Engineer: The target is a DUF2004 domain-containing protein from Chitinophaga: MLYNFPYFGDINISDLEEYYSLDITLLEKPVSIDMNFIEQAIDQTLANTTHTFLENLALYREQTNKYIYQDFFERAGETHPYITDMLEELEDADLLNMEDDPAKKAQYERNGFDDRSVYLLQKLQLKRIGLYPDSDDYFAIFDYTFDLDGSPCNQVLVVITDHRGVPQQVDWES

The starting nanobody, numbered sequentially along its chain, is: QVQLQESGGGLVQPGGSLRLSCAASGTTLRYRRMGWYRQAPGKERELVASIFLRSRIDYAESVEGRFTISRDNVKNTLYLQMNSLKPEDTAMYYCRDDYTKSWGQGTQVTVSS

Modelled complex:
């Protein structure tokens, strides 16, 4: 049975590959998306759930980003340790190179950084959205990291969501 | 299909150490809940350790403090470092991808004088 998914096009949901991947532009930034399947087939209900998720990526990017900021300020959160661990590897010159606005860059050069952790948090960018439609445990994982010298860092902050894009957990992986 | 191959088992004296490896092929281990399980003769297979992400690691009480699960995403390999081994740790050890529910073939660990 051919089923049309946003971005991915027609896929035979009765004869699935394990993995599908492509790049999109989401909110003016490049993001990779992938779908991962355990079984060789899914029913139309799960296909519809996945279709609806793919139609709402911009909304879910906003929801996961907000959740990261909430997690950053939580005592037992994962975002703050991720940021401070990254800061141990960075100098002020590295932070300045992340700033694209010349006026802000000049201001930081004159005045320094008021809060290096908040500065770096604001530079987090969504790089990948992975869907796991037939998983028992989670539906999607959103990967956030930093660009250093135009390349994403290997350590990523992840947000796990359900099929409605509701954030459930923040963690990080290297 | 995911395929899992364990290695690193063997015979060791009590108090010794072994490092088990589980090489994956056919997919990536990144973002997968992975686990080590063991089955002693005449017993049911039991969870030893599991790992999902950095903050989600669980150990059986009998091995906590002695065993360490880890993952190398570049090598696509799951590890179990086993220290302070006891005769009770003697078992066939299995790697499992909890996402696909796939099992490796197992590696024997024998702790004996």
């Amino acid at each position: 049975m051919l089923y049309n998914f946003p971005y991915f096009g027609d896929i035979n949901i009765s004869d699935l590959e394990e993995y599908y991947s492509l790049d999109i532009t989401l909110l003016e930034k490049p993001v990779s998306i992938d779908m991962n399947f355990i079984e060789q087939a899914i029913d139309q209900t799960l296909a519809n759930t996945t279709h609806t998720f793919l139609e709402n990526l911009a909304l879910y990017r906003e929801q996961t980003n907000k959740y990261i900021y909430q997690d950053f300020f939580e005592r037992a959160g994962e975002t703050h340790p991720y940021i401070t661990d990254m800061l141990e590897e960075l100098e002020d010159a590295d932070l300045l190179n992340m700033e694209d606005d010349p006026a802000k860059k000049a201001q930081y050069e004159r005045n320094g950084f008021d809060d290096r952790s908040v500065y770096l948090l604001q530079k987090l960018q969504l790089k990948r959205i992975g869907l796991y439609p037939d998983s028992d445990d989670y539906f999607a994982i959103f990967d956030y990291t930093f660009d250093l010298d135009g390349s994403p860092c290997n350590q990523v902050l992840v947000v796990i969501t359900d099929h409605r894009g509701v954030p459930q957990q923040v963690d990080w992986e290297s | 299909q995911v395929q899992l191959q364990e290695s690193g088992g063997g015979l060791v004296q009590p108090g010794g150490s072994l490092r088990l490896s589980c090489a994956a092929s056919g997919t990536t281990l990144r973002y997968r809940r992975m686990g080590w399980y063991r089955q002693a003769p005449g017993k049911e297979r039991e969870l030893v350790a599991s790992i999902f992400l950095r903050s989600r690691i669980d150990y059986a009480e009998s091995v906590e403090g002695r065993f360490t699960i880890s993952r190398d995403n570049v090598k696509n390999t799951l590890y179990l470092q086993m220290n302070s081994l006891k005769p009770e740790d003697t078992a066939m050890y299995y790697c499992r991808d909890d996402y696909t529910k796939s099992w490796g073939q197992g590696t024997q660990v024998t702790v004996s004088s």

Analyst: Every structure and outcome here is computed, and none is measured.

Engineer: How is binding affected by R30Y+T100I in the nanobody?

Analyst: Negatively, according to the prediction. In the starting design, Arg30 in CDR1 hydrogen-bonds to the backbone of target Asn154, while Thr100 in CDR3 only grazes target Ile38. The variant cannot be placed reliably, so its contacts are unknown. Losing the arginine's bond may matter, but either substitution could be responsible.

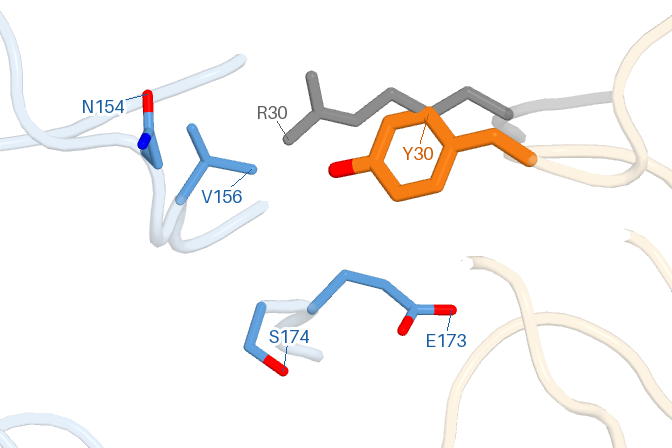
R30Y is shown near target Asn154, Val156 and Glu173, with the old side chain gray, the new one orange and target residues blue. In every panel, a dashed line is a polar contact in that particular model; the text goes by what most predictions agree on, which may be fewer bonds.

Engineer: Does the Y99F variant bind less or more avidly than the starting design?

Analyst: About equally, as modelled. Tyr99 in CDR3 lies against target Ile38, Tyr132 and Ser135 and hydrogen-bonds to the backbone of target Asn36. Phenylalanine keeps the packing and loses the bond, which suggests the hydroxyl adds little here. The starting design stays.

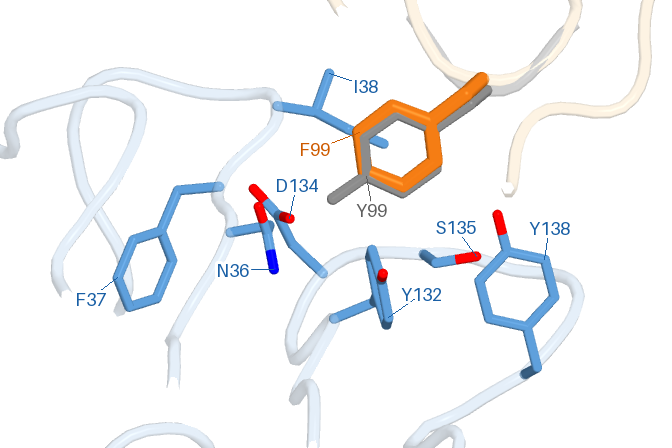
Y99F is shown with target Asn36, Ile38, Tyr132 and Ser135.

Engineer: Could F52E boost binding?

Analyst: No, it is predicted to reduce binding. Phe52 in CDR2 rests on target Tyr138 and Ile160. No dependable pose emerges for the variant, but a carboxylate is probably a poor replacement for a ring on this largely nonpolar patch, especially with target Asp137 nearby.

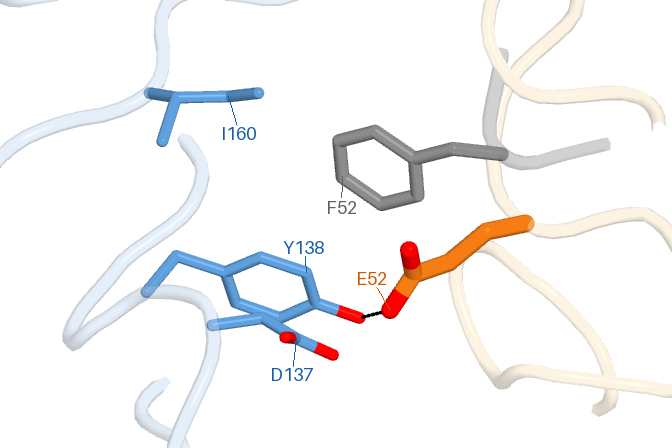
F52E is shown with target Asp137, Tyr138 and Ile160.

Engineer: Does R33N+F52W leave binding intact?

Analyst: No, it severely impairs predicted binding. Arg33 in CDR1 forms a salt bridge with target Asp137, which neutral asparagine cannot reproduce. Tryptophan may also be too bulky where Phe52 meets target Tyr138 and Ile160. The variant's placement is uncertain, and the two effects cannot be separated.

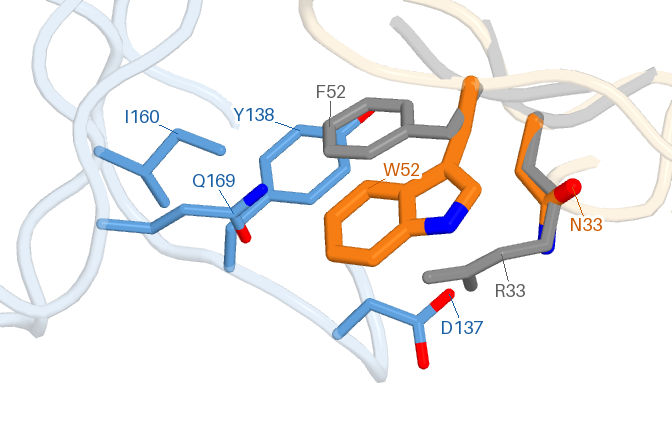
R33N+F52W is overlaid on the earlier design's pose, beside target Asp137, Tyr138 and Ile160.

Engineer: How is binding affected by R54S?

Analyst: Positively, in the prediction. Arg54 in CDR2 simply leans on target Trp172. Ser54 keeps that contact and adds hydrogen bonds to target Asp171 and the Trp172 backbone, including a backbone-to-backbone bond. The smaller residue may let the loop settle against this target strand. Elsewhere, binder Arg30 gains contact with target Glu173, and binder Tyr31 hydrogen-bonds to target Arg128. This becomes the best design so far.

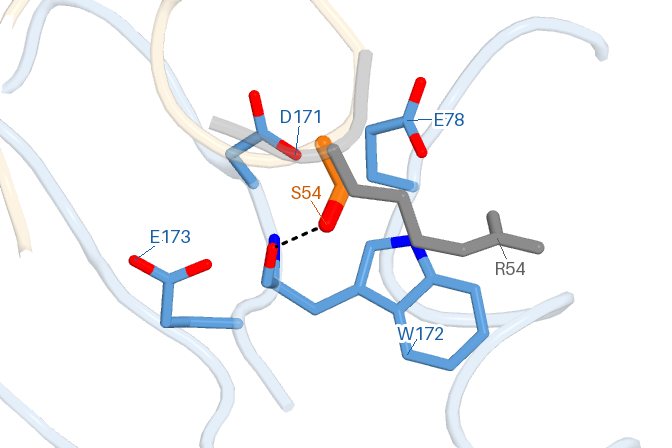
R54S is shown with target Asp171, Trp172 and Glu173.

Engineer: Does adding S55H+Y99K make that design bind less or more avidly?

Analyst: Much less avidly, by prediction. Ser55 in CDR2 touches target Glu78 and hydrogen-bonds to target Asp171, while binder Tyr99 sits against target Ile38, Tyr132 and Ser135. Histidine could crowd the first site, and lysine removes the ring from the second. Without a trustworthy pose, both explanations are tentative.

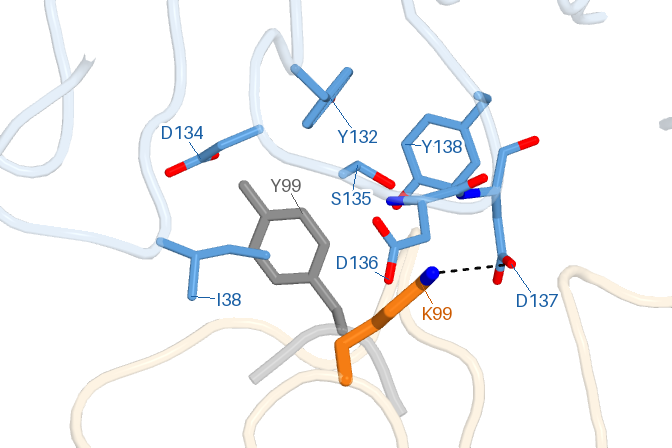
Y99K is shown with target Ile38, Tyr132 and Ser135.

Engineer: Could Y99R on its own boost binding?

Analyst: No, it is expected to reduce binding sharply. The variant has no reliable pose. In this background, arginine apparently cannot replace the tyrosine ring's packing against target Ile38, Tyr132 and Ser135. The best design so far still carries only R54S.

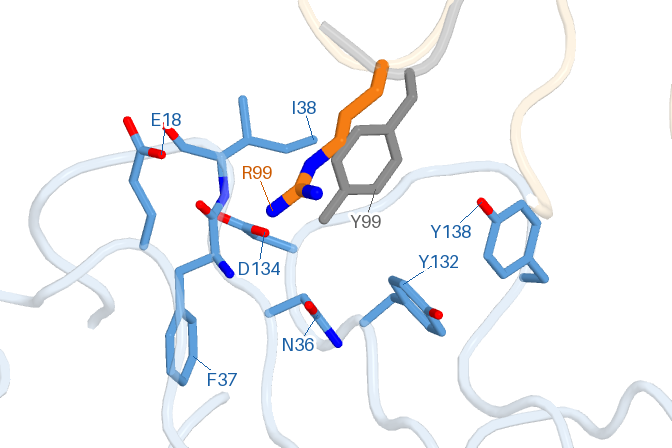
Y99R is overlaid on the earlier design's pose, beside target Ile38, Tyr132 and Tyr138.

Engineer: Does L53F+S55T leave binding intact?

Analyst: Yes, and it improves predicted binding. Leu53 in CDR2 contacts target Val158, Ile160, Asp171 and Glu173. Phe53 keeps these and also reaches target Tyr138 and Ile141, plausibly covering the hydrophobic strand surface more fully. Thr55 retains contact with target Glu78 and a hydrogen bond to Asp171, loses its backbone bond there, and adds packing against Trp172. Binder Ser54 shifts some of its bonding to target Glu173. Both substitutions are carried forward, though this comparison cannot divide the credit.

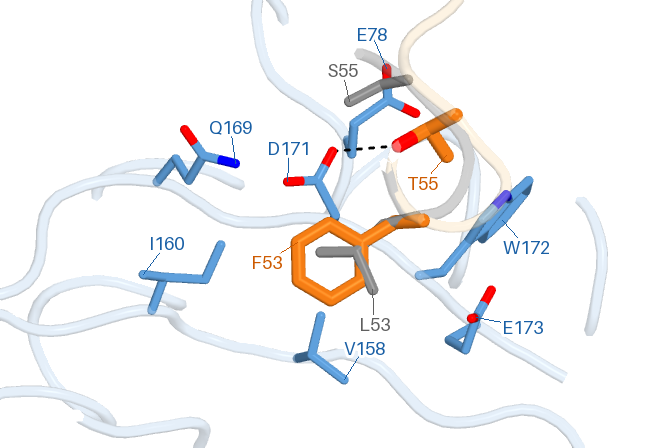
L53F+S55T is shown with target Glu78, Val158, Ile160, Asp171 and Trp172.

Engineer: How is binding affected by F53L+Y99R?

Analyst: Very negatively, as computed. Binder Leu53 no longer reaches target Tyr138 and Ile141. Binder Arg99 keeps contact with target Ile38 and hydrogen-bonds to the Phe37 backbone, but loses Tyr132 and Ser135. Packing thins at both sites, so either could contribute, and neither substitution is kept.

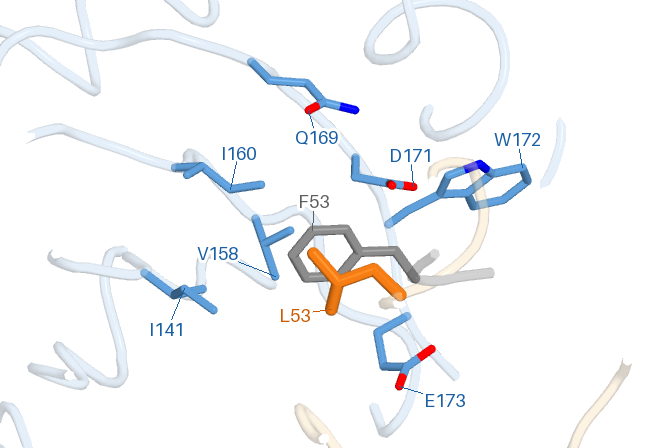
F53L is shown with target Ile141, Val158 and Ile160.

Engineer: Does the R32N+Y99R variant bind less or more avidly than the best design so far?

Analyst: More avidly, the prediction says. Here Arg99 keeps the tyrosine's contacts with target Ile38, Tyr132 and Ser135 and adds Tyr138. Position 32 in CDR1 only brushes target Tyr138, before and after. Binder Tyr31 also gains contact with target Tyr132, and binder Phe52 with target Ile160.

Both substitutions are carried forward. Unlike the earlier Arg99 variants, this one has Asn32 and Phe53 together, so context seems to matter. Removing Arg32's positive charge might help accommodate a new arginine, but the contacts do not establish that.

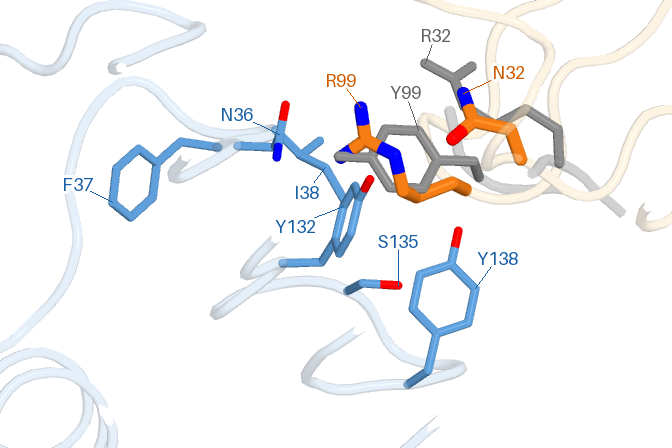
R32N+Y99R is shown with target Ile38, Tyr132, Ser135 and Tyr138.

Engineer: Could S54R boost binding in this background?

Analyst: No, modelled binding weakens. Ser54 hydrogen-bonds to target Glu173 and the Trp172 backbone. Arginine trades these bonds for packing against Trp172 and a bond from its own backbone to target Asp171, while binder Arg56 loses its salt bridge to Asp171. Serine again seems the better fit along this strand, and it stays.

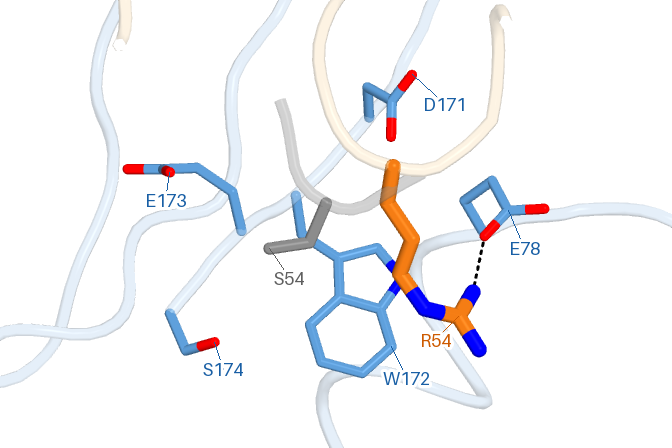
S54R is shown with target Asp171, Trp172 and Glu173.

Engineer: Does F53L alone leave binding intact?

Analyst: No, predicted binding is greatly impaired. Leucine still touches target Val158, Ile160, Asp171 and Glu173 but loses Ile141, and neighboring binder Ser54 loses its bonds to target Glu173. This variant isolates position 53, where the larger ring probably both fills the hydrophobic patch and positions the loop.

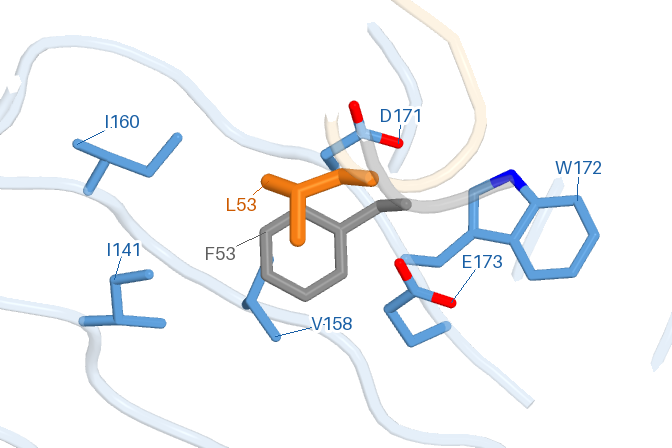
F53L is shown with target Ile141, Val158, Ile160 and Glu173.

Engineer: How is binding affected by R30Y+R56M?

Analyst: Very negatively, in the prediction. Binder Arg30 bonds to the backbone of target Asn154 and lies against Val156 and Glu173. Arg56 in CDR2 bonds to the backbone of target Val170 and forms a salt bridge with Asp171. The variant cannot be positioned with confidence. Removing positive charges beside an acidic strand is a plausible cause, though each substitution's share is unknown.

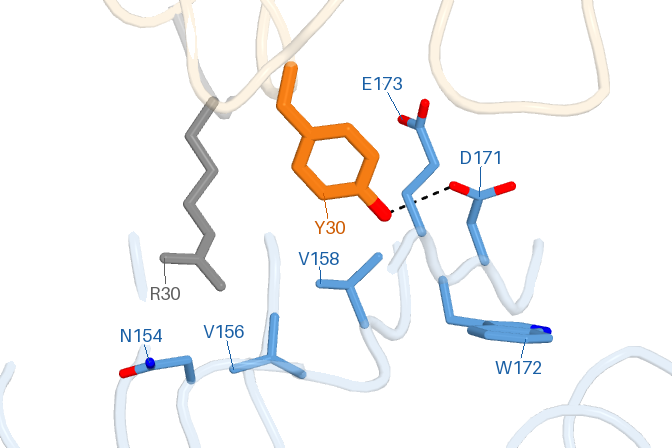
R30Y is shown with target Asn154, Val156 and Glu173.

Engineer: Does the G26M+R30E variant bind less or more avidly than the best design so far?

Analyst: Far less avidly, as modelled. Position 26 in CDR1 makes only glancing contact with target Glu18 as either residue. Binder Glu30 loses the contacts with target Asn154 and Val156 and puts a negative charge beside Glu173, which binder Phe53 also stops touching. Repulsion is a likely contributor, although replacing a flexible glycine could also strain the loop.

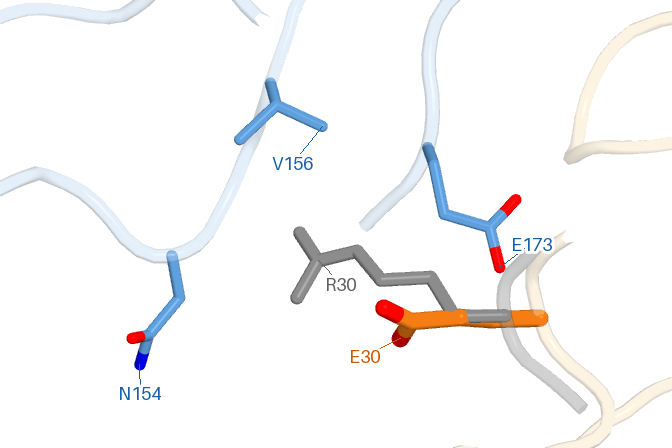
R30E is shown with target Asn154, Val156 and Glu173.

Engineer: Could R99F boost binding?

Analyst: No, it is predicted to reduce binding greatly. Phenylalanine retains target Ile38, Tyr132 and Ser135 and gains Asn36, but loses Tyr138. That contact or the positive charge may matter in this background. The modest contact change does not fully explain so large a drop, particularly as phenylalanine matches tyrosine in the starting design.

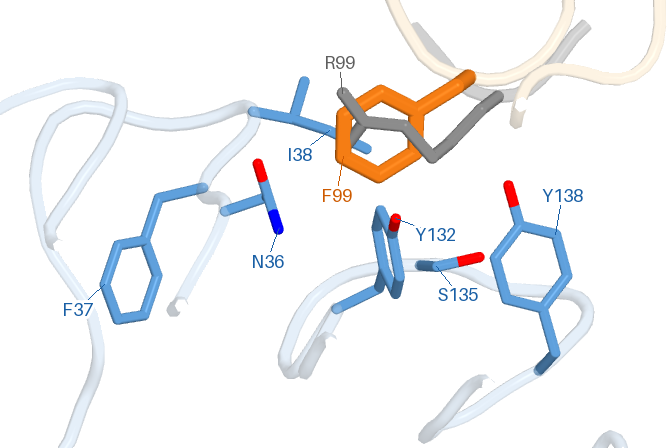
R99F is shown with target Asn36, Ile38, Tyr132, Ser135 and Tyr138.

Engineer: Which design is best overall?

Analyst: The one carrying R32N+L53F+R54S+S55T+Y99R, which has a confidently modelled interface and far better predicted binding than the start: QVQLQESGGGLVQPGGSLRLSCAASGTTLRYNRMGWYRQAPGKERELVASIFFSTRIDYAESVEGRFTISRDNVKNTLYLQMNSLKPEDTAMYYCRDDRTKSWGQGTQVTVSS

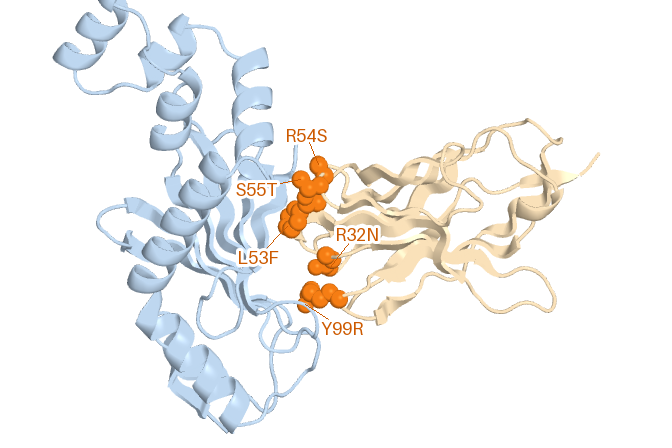
The final complex is shown with the target pale blue, the binder pale orange and the side chains that differ from the start as orange spheres.

Engineer: What does this target want from a binder?

Analyst: The predictions favor aromatic rings on its hydrophobic surface: binder Phe53 over target Ile141, Val158 and Ile160, and binder Phe52 against target Tyr138 and Ile160. Along the target strand from Val170 to Glu173, they favor small polar residues, serine at binder position 54 and threonine at 55, though threonine's own contribution is not isolated.

Positive charges complement the target's acids, with binder Arg30 and Arg71 at Glu173, Arg56 at Asp171, and Lys101 at Asp136. Binder Tyr31 and Asn73 hydrogen-bond to target Asp143 and Glu173, respectively. Positions 31, 71, 73 and 101 are never varied, so their roles rest on modelled contacts alone. Binder position 99 depends on context: tyrosine or phenylalanine serves at the start, while arginine is favored alongside Asn32 and the revised CDR2.

The predictions argue against leucine at binder position 53, arginine at 54 and glutamate at 52. Less directly, since the evidence comes from paired substitutions, they also discourage replacing Arg30 or Arg56, or putting an acid beside target Glu173.